# A helical minibinder against a YwqK family antitoxin

The starting design is a 65-residue minibinder with three helices, two of which lie against its target, a YwqK family antitoxin from Flavobacteriales. All structures and effects on binding are presumably sensible estimates from a structure prediction model, not measurements.

Target sequence: MALRELSAISLLLLSLISCNPAEQKKMIRYRLEDIRLENKNGMVFYRGRPFSGIVFSFYPGTEDTAEVIGFRKGREHGEWRKFFPGGKRSAQRFFDGGTKVKTMKEWWDNGHLKVSGSFLKGENNGEYKEWNKNGMLIRDMHYRLGYEEGSQKQFYDNGKIRSNYMMKNGKRYGLLGTKNCVNVTDRIFQK

Starting binder sequence: DEEIIRYFRERWDRPPRRRSREGEEAFEELLSDLQAAIERSDDALLSLFLRQLEIEMLRNEKANQ

Predicted starting complex, target first:
Amino acid sequence: MALRELSAISLLLLSLISCNPAEQKKMIRYRLEDIRLENKNGMVFYRGRPFSGIVFSFYPGTEDTAEVIGFRKGREHGEWRKFFPGGKRSAQRFFDGGTKVKTMKEWWDNGHLKVSGSFLKGENNGEYKEWNKNGMLIRDMHYRLGYEEGSQKQFYDNGKIRSNYMMKNGKRYGLLGTKNCVNVTDRIFQK
Amino acid sequence: DEEIIRYFRERWDRPPRRRSREGEEAFEELLSDLQAAIERSDDALLSLFLRQLEIEMLRNEKANQ
Repeated sequence: MALRELSAISLLLLSLISCNPAEQKKMIRYRLEDIRLENKNGMVFYRGRPFSGIVFSFYPGTEDTAEVIGFRKGREHGEWRKFFPGGKRSAQRFFDGGTKVKTMKEWWDNGHLKVSGSFLKGENNGEYKEWNKNGMLIRDMHYRLGYEEGSQKQFYDNGKIRSNYMMKNGKRYGLLGTKNCVNVTDRIFQK
Repeated sequence: DEEIIRYFRERWDRPPRRRSREGEEAFEELLSDLQAAIERSDDALLSLFLRQLEIEMLRNEKANQ
């Protein structure tokens, strides 16, 4: 696992956490290196109680921030950020009571966007996109509560279309609503 | 992921060994917390508990030098 992030995030953490005074009073910051958290059936505990707070950590032997994550009453809450060594952001995701919400993003170490996806009630919902290291779109997918729904496009690195189909109520159609020769169901049944 | 668990067990068992009973218990607890995160397929918990275990592994290795 490549855990590479910048130490400058400590300043961003302070800034982000303190933008709402009420949340600031509820969000004690902890350095992971200084505490011991326990995982009890997916709920995080600190000193025997469900954990509430912000945890941050550094890459070993450095002051480069690797990860920052918030918890409320033992479940992921608020923002989860990861960084490459040297400080560029690598991932961002949001939680509400352990449930994925809002938009997740991942970046290449050159700063180009790698993944962007929207969540509702913990499931992919709305747009999902992927880009290669050169910033070229390679996937443009749509989801409705975890299932593909709507336009689904994939591209080669040179921008040429690789697949282009529509999903409607679990059925796959070609570019203009005609059924594609490649059937996802056939691949599943062959296994 | 069983490969991740095996990796940490092999690394923990690597000579030289100067571990107390308390150290062995702490390692097993940390490994158990990681296992639970893997079983739940929770990426954020997996990342967090992997990092917590790595911190302890590095401390143990440094103390054994």

The binder's third helix supplies most of the interface. Its Ala44, Leu45, Leu48 and Phe49 cover a largely nonpolar surface that includes target Leu32, Leu37, Phe71 and Trp80, while its Asp43, Ser47 and Arg51 pair with charged target side chains. The second helix runs along the target from Arg36 to Gly42.

## The nonpolar face of the third helix

The mutation A44S is predicted to diminish binding. Binder Ala44, near the start of the third helix, nestles against target Glu76, Trp80 and Phe95. Serine still touches both rings and adds a hydrogen bond to Glu76, but that bond may not repay the cost of taking a hydroxyl out of water.

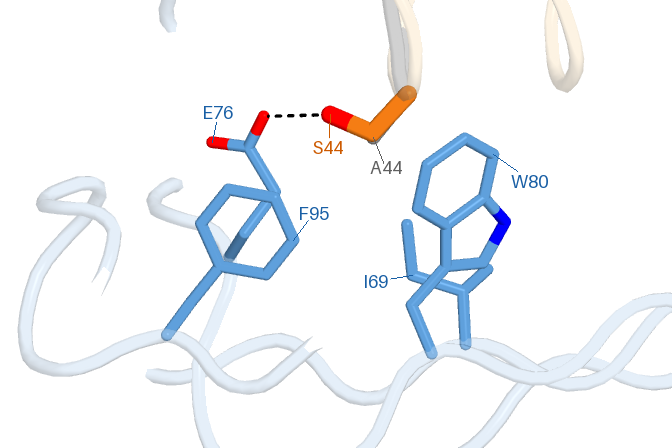
A44S, with the old side chain in gray, the new one in orange, and target Ile69, Glu76, Trp80 and Phe95 in blue. Dashes in these pictures mark polar contacts in a single prediction; the text goes by what most predictions agree on, which may be fewer bonds.

The L45I mutant is predicted to bind more weakly than the starting design. Binder Leu45 touches target Gly42, Phe71 and Glu76, whereas isoleucine misses Gly42. The two side chains are similarly oily, so shape is the likely explanation: isoleucine branches closer to the backbone and fills the space differently.

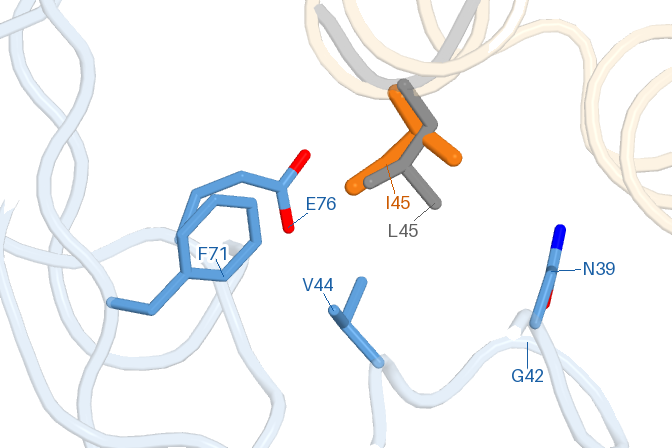
L45I beside target Gly42, Val44, Phe71 and Glu76.

F49N is predicted to be severely damaging. The ring of binder Phe49 rests on target Leu37, Glu38, Asn39 and Val44, and with asparagine there the model cannot place the binder reliably. A small polar amide is presumably a poor substitute for that broad nonpolar surface.

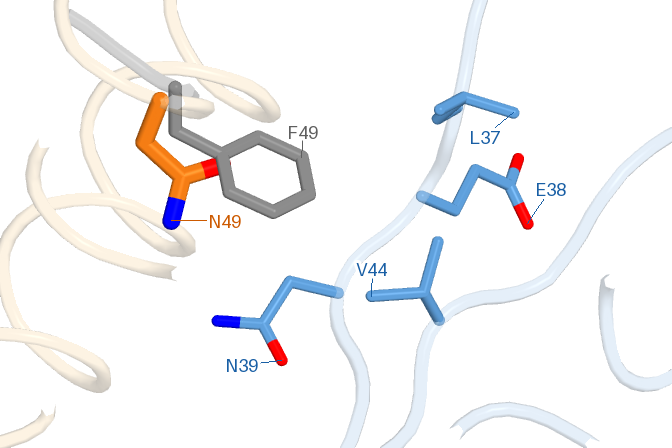
F49N with target Leu37, Glu38, Asn39 and Val44.

## The charged flanks and the second helix

With I5V+S20G+R40E, the binder is far less likely to bind, by the model. Binder Ile5, in the first helix, and Ser20, in a loop, have no consistent target partner. Binder Arg40, in the second helix, lies on target Asn41 and Gly42 and hydrogen-bonds to the Asn41 backbone. The mutant has no dependable placement. Glutamate cannot donate hydrogen bonds as arginine does, which may matter, but the three effects cannot be separated.

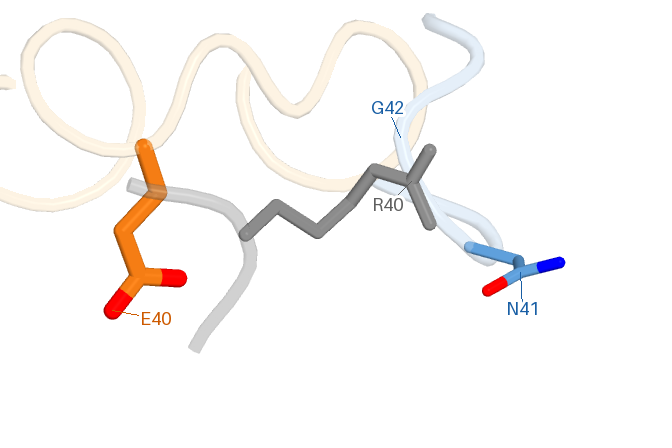
R40E, overlaid on the earlier design's pose, beside target Asn41 and Gly42.

R51W is predicted to be deleterious. Binder Arg51 touches target Leu32, Ser57 and Ala66 and forms a salt bridge with Glu67. Tryptophan trades Leu32 and Ser57 for target Tyr59 and Pro60, and replaces the salt bridge with a hydrogen bond. Binder Ser47 also loses its hydrogen bond to target Lys82. The new packing apparently fails to make up for these losses.

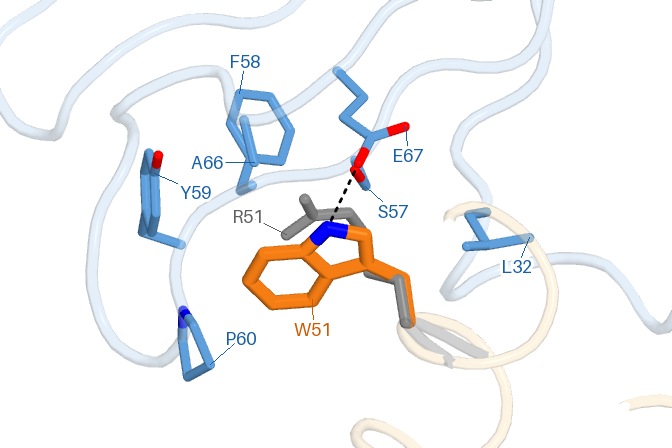
R51W among target Leu32, Ser57, Tyr59, Pro60, Ala66 and Glu67.

L30A is predicted to diminish binding sharply. Binder Leu30, in the second helix, leans on target Arg36, which alanine hardly reaches. The penalty seems large for this contact alone, so the leucine may also help hold the binder's own helices in position.

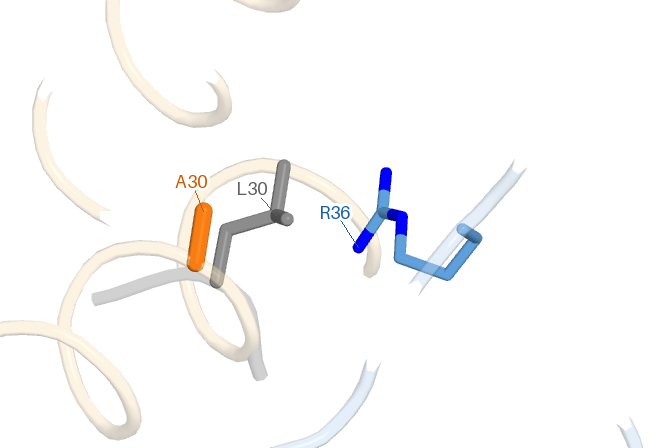
L30A next to target Arg36.

The combination D33R+D42H+R51W is predicted to be highly damaging. Binder Asp33 lies against target Glu38 and hydrogen-bonds with Asn39, binder Asp42 sits in a loop near the similarly charged target Glu76, and binder Arg51 pairs with target Glu67. No trustworthy arrangement emerges for the mutant. R51W alone costs less, suggesting that one or both of the other mutations add to the harm.

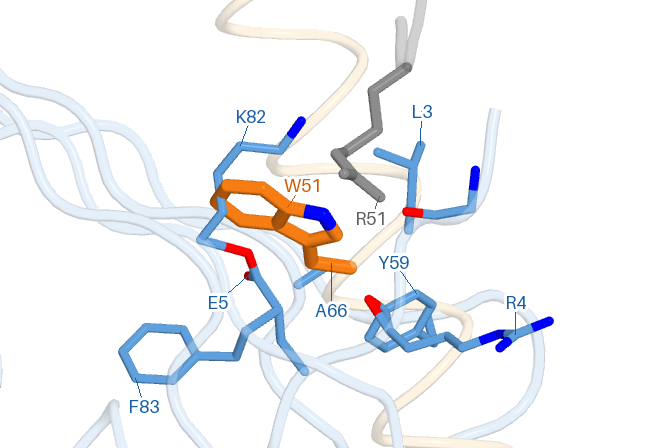
R51W, overlaid on the earlier design's pose, with target residues including Tyr59, Ala66, Lys82 and Phe83.

The D33T mutant is predicted to bind much more weakly. Threonine still touches target Asn39, but loses aspartate's backbone-mediated hydrogen bonds with it and the contact with Glu38. Binder Leu30 also parts from target Arg36, and binder Arg40 from target Asn41. Threonine branches next to the backbone, an awkward shape in a helix, and may shift this whole edge of the interface.

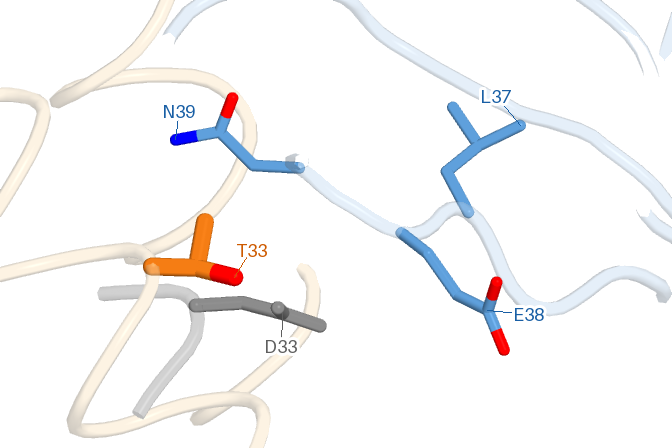
D33T beside target Leu37, Glu38 and Asn39.

## In and around the middle of the third helix

L50T is predicted to boost binding. Neither leucine nor threonine at this third-helix position makes a lasting contact with the target, and binder Leu48 loses touch with target Leu37, so the contacts do not explain the gain. L50T is carried forward, and this mutant replaces the starting design as the best design so far.

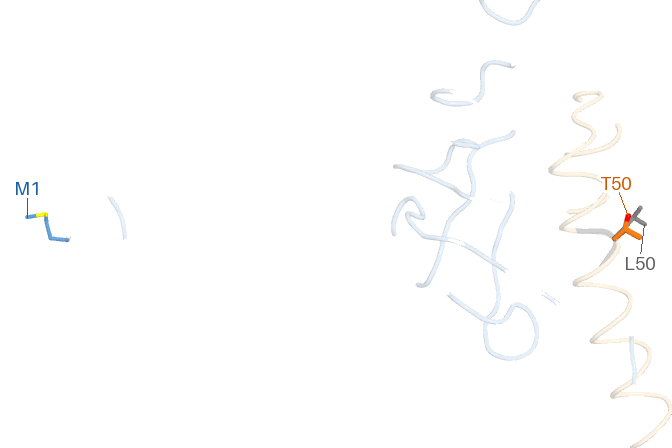
L50T shown with target Met1.

On that background, L48M is predicted to be neutral. Binder Leu48 rests on target Leu32 and Phe71, and the longer, flexible methionine keeps both while reaching Leu37. Binder Arg51 also no longer sits near the positive charge of target Lys82. These changes bring no clear gain, suggesting that either nonpolar side chain serves, and leucine stays.

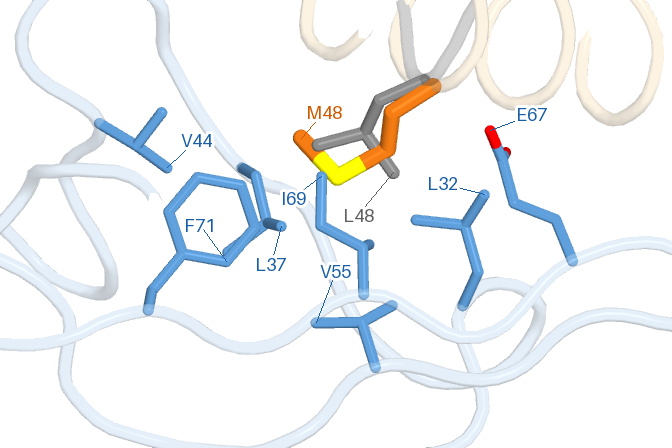
L48M among target Leu32, Leu37, Val44, Val55, Ile69 and Phe71.

By the model, D42E+S47A+R51W makes binding far less likely. Binder position 42, near target Glu76, stays negative. Alanine removes the hydroxyl of binder Ser47, a hydrogen-bond partner of target Glu67 and Lys82, and tryptophan removes the charge that binder Arg51 offers Glu67. The mutant's placement is uncertain. Disturbing both partners of Glu67 is a plausible cause, though no single mutation can be blamed.

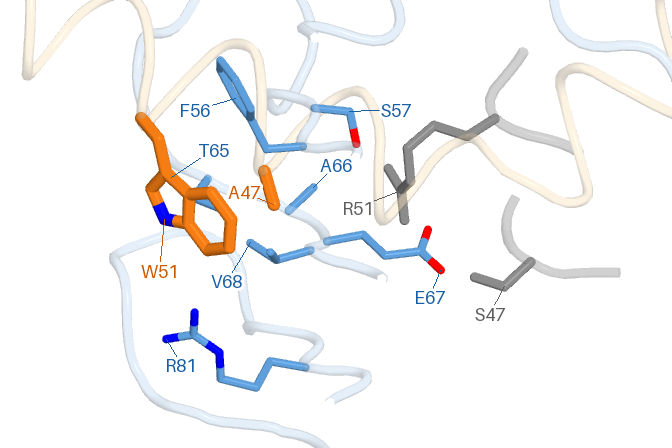
R51W and S47A, overlaid on the earlier design's pose, near target Ser57, Ala66, Glu67 and Arg81.

## Along target Arg36 to Asn39 and the adjoining surface

L30E+A36T+F49V is predicted to be strongly deleterious. In the best design so far, binder Leu30 meets target Arg36, binder Ala36 just grazes target Asn39, and binder Phe49 covers target Leu37 to Asn39 and Val44. The model finds no convincing fit for the mutant. Losing the leucine and the ring echoes L30A and F49N, but each mutation's share is unknown.

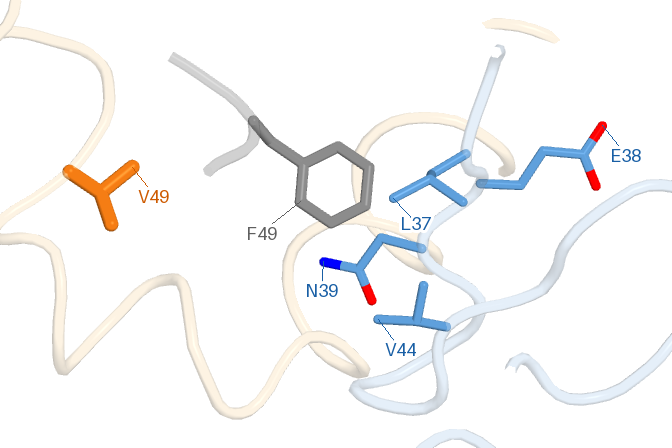
F49V, overlaid on the earlier design's pose, with target Leu37, Glu38, Asn39 and Val44.

E2A+E10A+D33S is predicted to be advantageous. Binder positions 2, near the chain's start, and 10, in the first helix, have no regular target contact before or after. Ser33 keeps the hydrogen bonds with target Asn39, while giving up the Glu38 contact and a salt bridge that Asp33 makes with target Arg36 in the L50T background.

Binder Ala26 now rests on target Arg36 and binder Glu29 forms a salt bridge with it, although Glu29 also approaches the negative target Glu38. Binder Leu30 and Gln52 lose contact with Arg36, as does binder Phe49 with target Val44. Small, unbranched serine may fit where threonine does not, but the alanines could also contribute by favoring helix or reducing negative charge. All three mutations are carried forward in the best design so far.

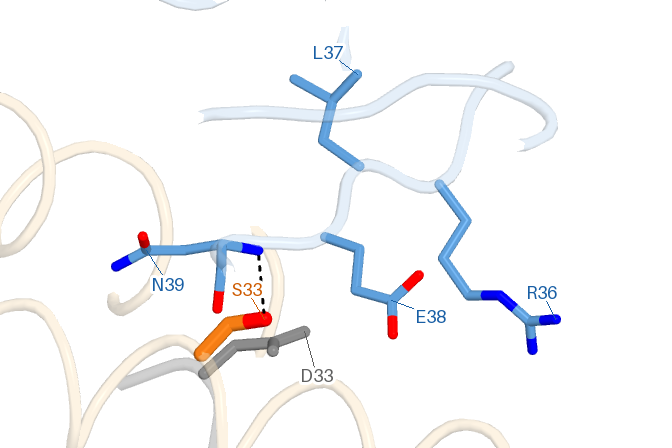
D33S beside target Arg36, Leu37, Glu38 and Asn39.

Against this design, the A44S+Q52H+E56H mutant is predicted to bind far more weakly. All three sites lie in the binder's third helix. Ala44 sits against target Trp80 and Phe95, Gln52 touches target Leu32 and hydrogen-bonds to the backbone of Ile35 and Leu37, and binder Glu56 has no stable target partner. The mutant cannot be positioned with confidence. Histidine may fail to reproduce glutamine's bonds, compounding the cost seen for A44S alone.

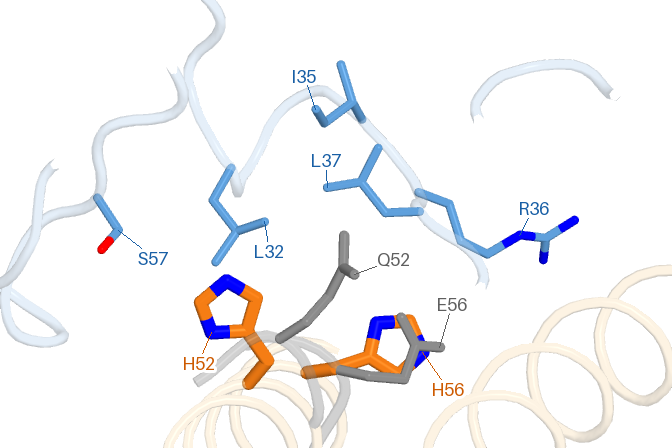
Q52H and E56H, overlaid on the earlier design's pose, near target Leu32, Ile35, Arg36 and Leu37.

A26L is predicted to be tolerated, leaving binding about the same. Leucine at this second-helix position lies against target Arg36 just as alanine does, while binder Gln52 loses its hydrogen bond to the backbone of target Leu37. Any benefit from the extra bulk may be offset by that loss, and alanine is retained.

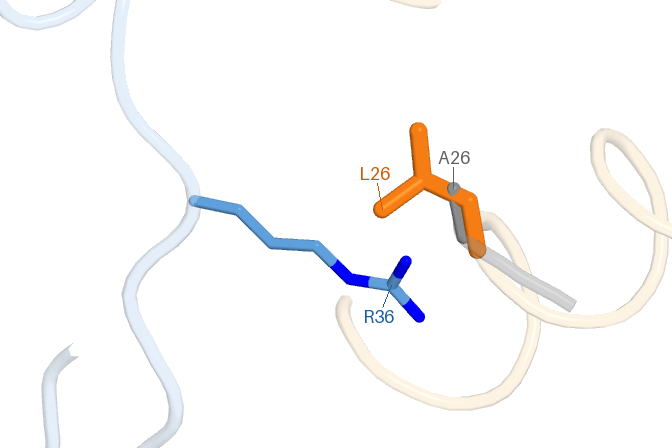
A26L next to target Arg36.

D42N+A44S+Q52H is predicted to diminish binding greatly. Asparagine removes the binder's negative charge near target Glu76, serine adds a hydroxyl at the site facing target Trp80 and Phe95, and histidine replaces the glutamine that grips the target backbone. No reliable complex results. The earlier mutant sharing A44S+Q52H fares similarly, casting suspicion on that pair and leaving the effect of D42N unknown.

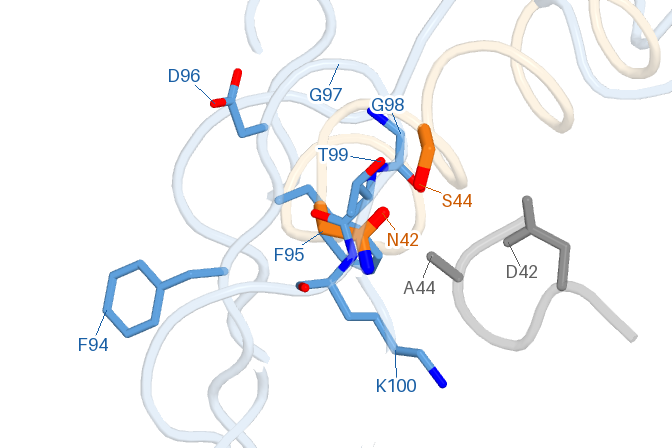
A44S and D42N, overlaid on the earlier design's pose, with the target stretch from Phe94 to Lys100.

## The interface as a whole

The best design overall carries E2A+E10A+D33S+L50T and is predicted to bind much more tightly than the starting design, with a confidently modelled interface.

Final binder sequence: DAEIIRYFRARWDRPPRRRSREGEEAFEELLSSLQAAIERSDDALLSLFTRQLEIEMLRNEKANQ

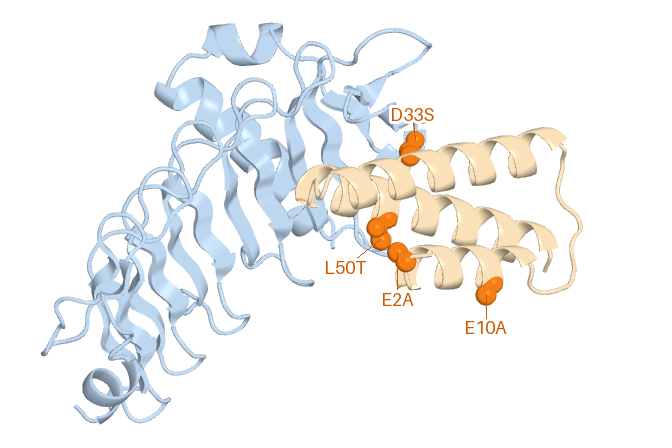
The final complex, with the target in pale blue, the binder in pale orange, and side chains that differ from the start as orange spheres.

The predictions favor a binder whose third helix presents a closely fitted nonpolar face: alanine at 44 against target Trp80 and Phe95, leucine at 45 against Gly42 and Phe71, leucine or methionine at 48 over Leu32 and Phe71, and phenylalanine at 49 across Leu37 to Asn39. Around it, they favor arginine at 51 for target Glu67. The best design also keeps binder Asp43, Ser47 and Gln52 as polar partners, although none is tested alone.

Along the second helix, the favored arrangement keeps Leu30 and Arg40, places a small, unbranched residue at 33 that preserves the hydrogen bonds with target Asn39, and meets target Arg36 with binder Glu29 and either alanine or leucine at 26. Threonine is preferred to leucine at binder position 50, for reasons the contacts do not reveal.

The predictions argue against serine at 44, asparagine at 49, branching next to the backbone at 33 or 45, trimming Leu30 to alanine, and exchanging the charge of Arg51 for aromatic bulk.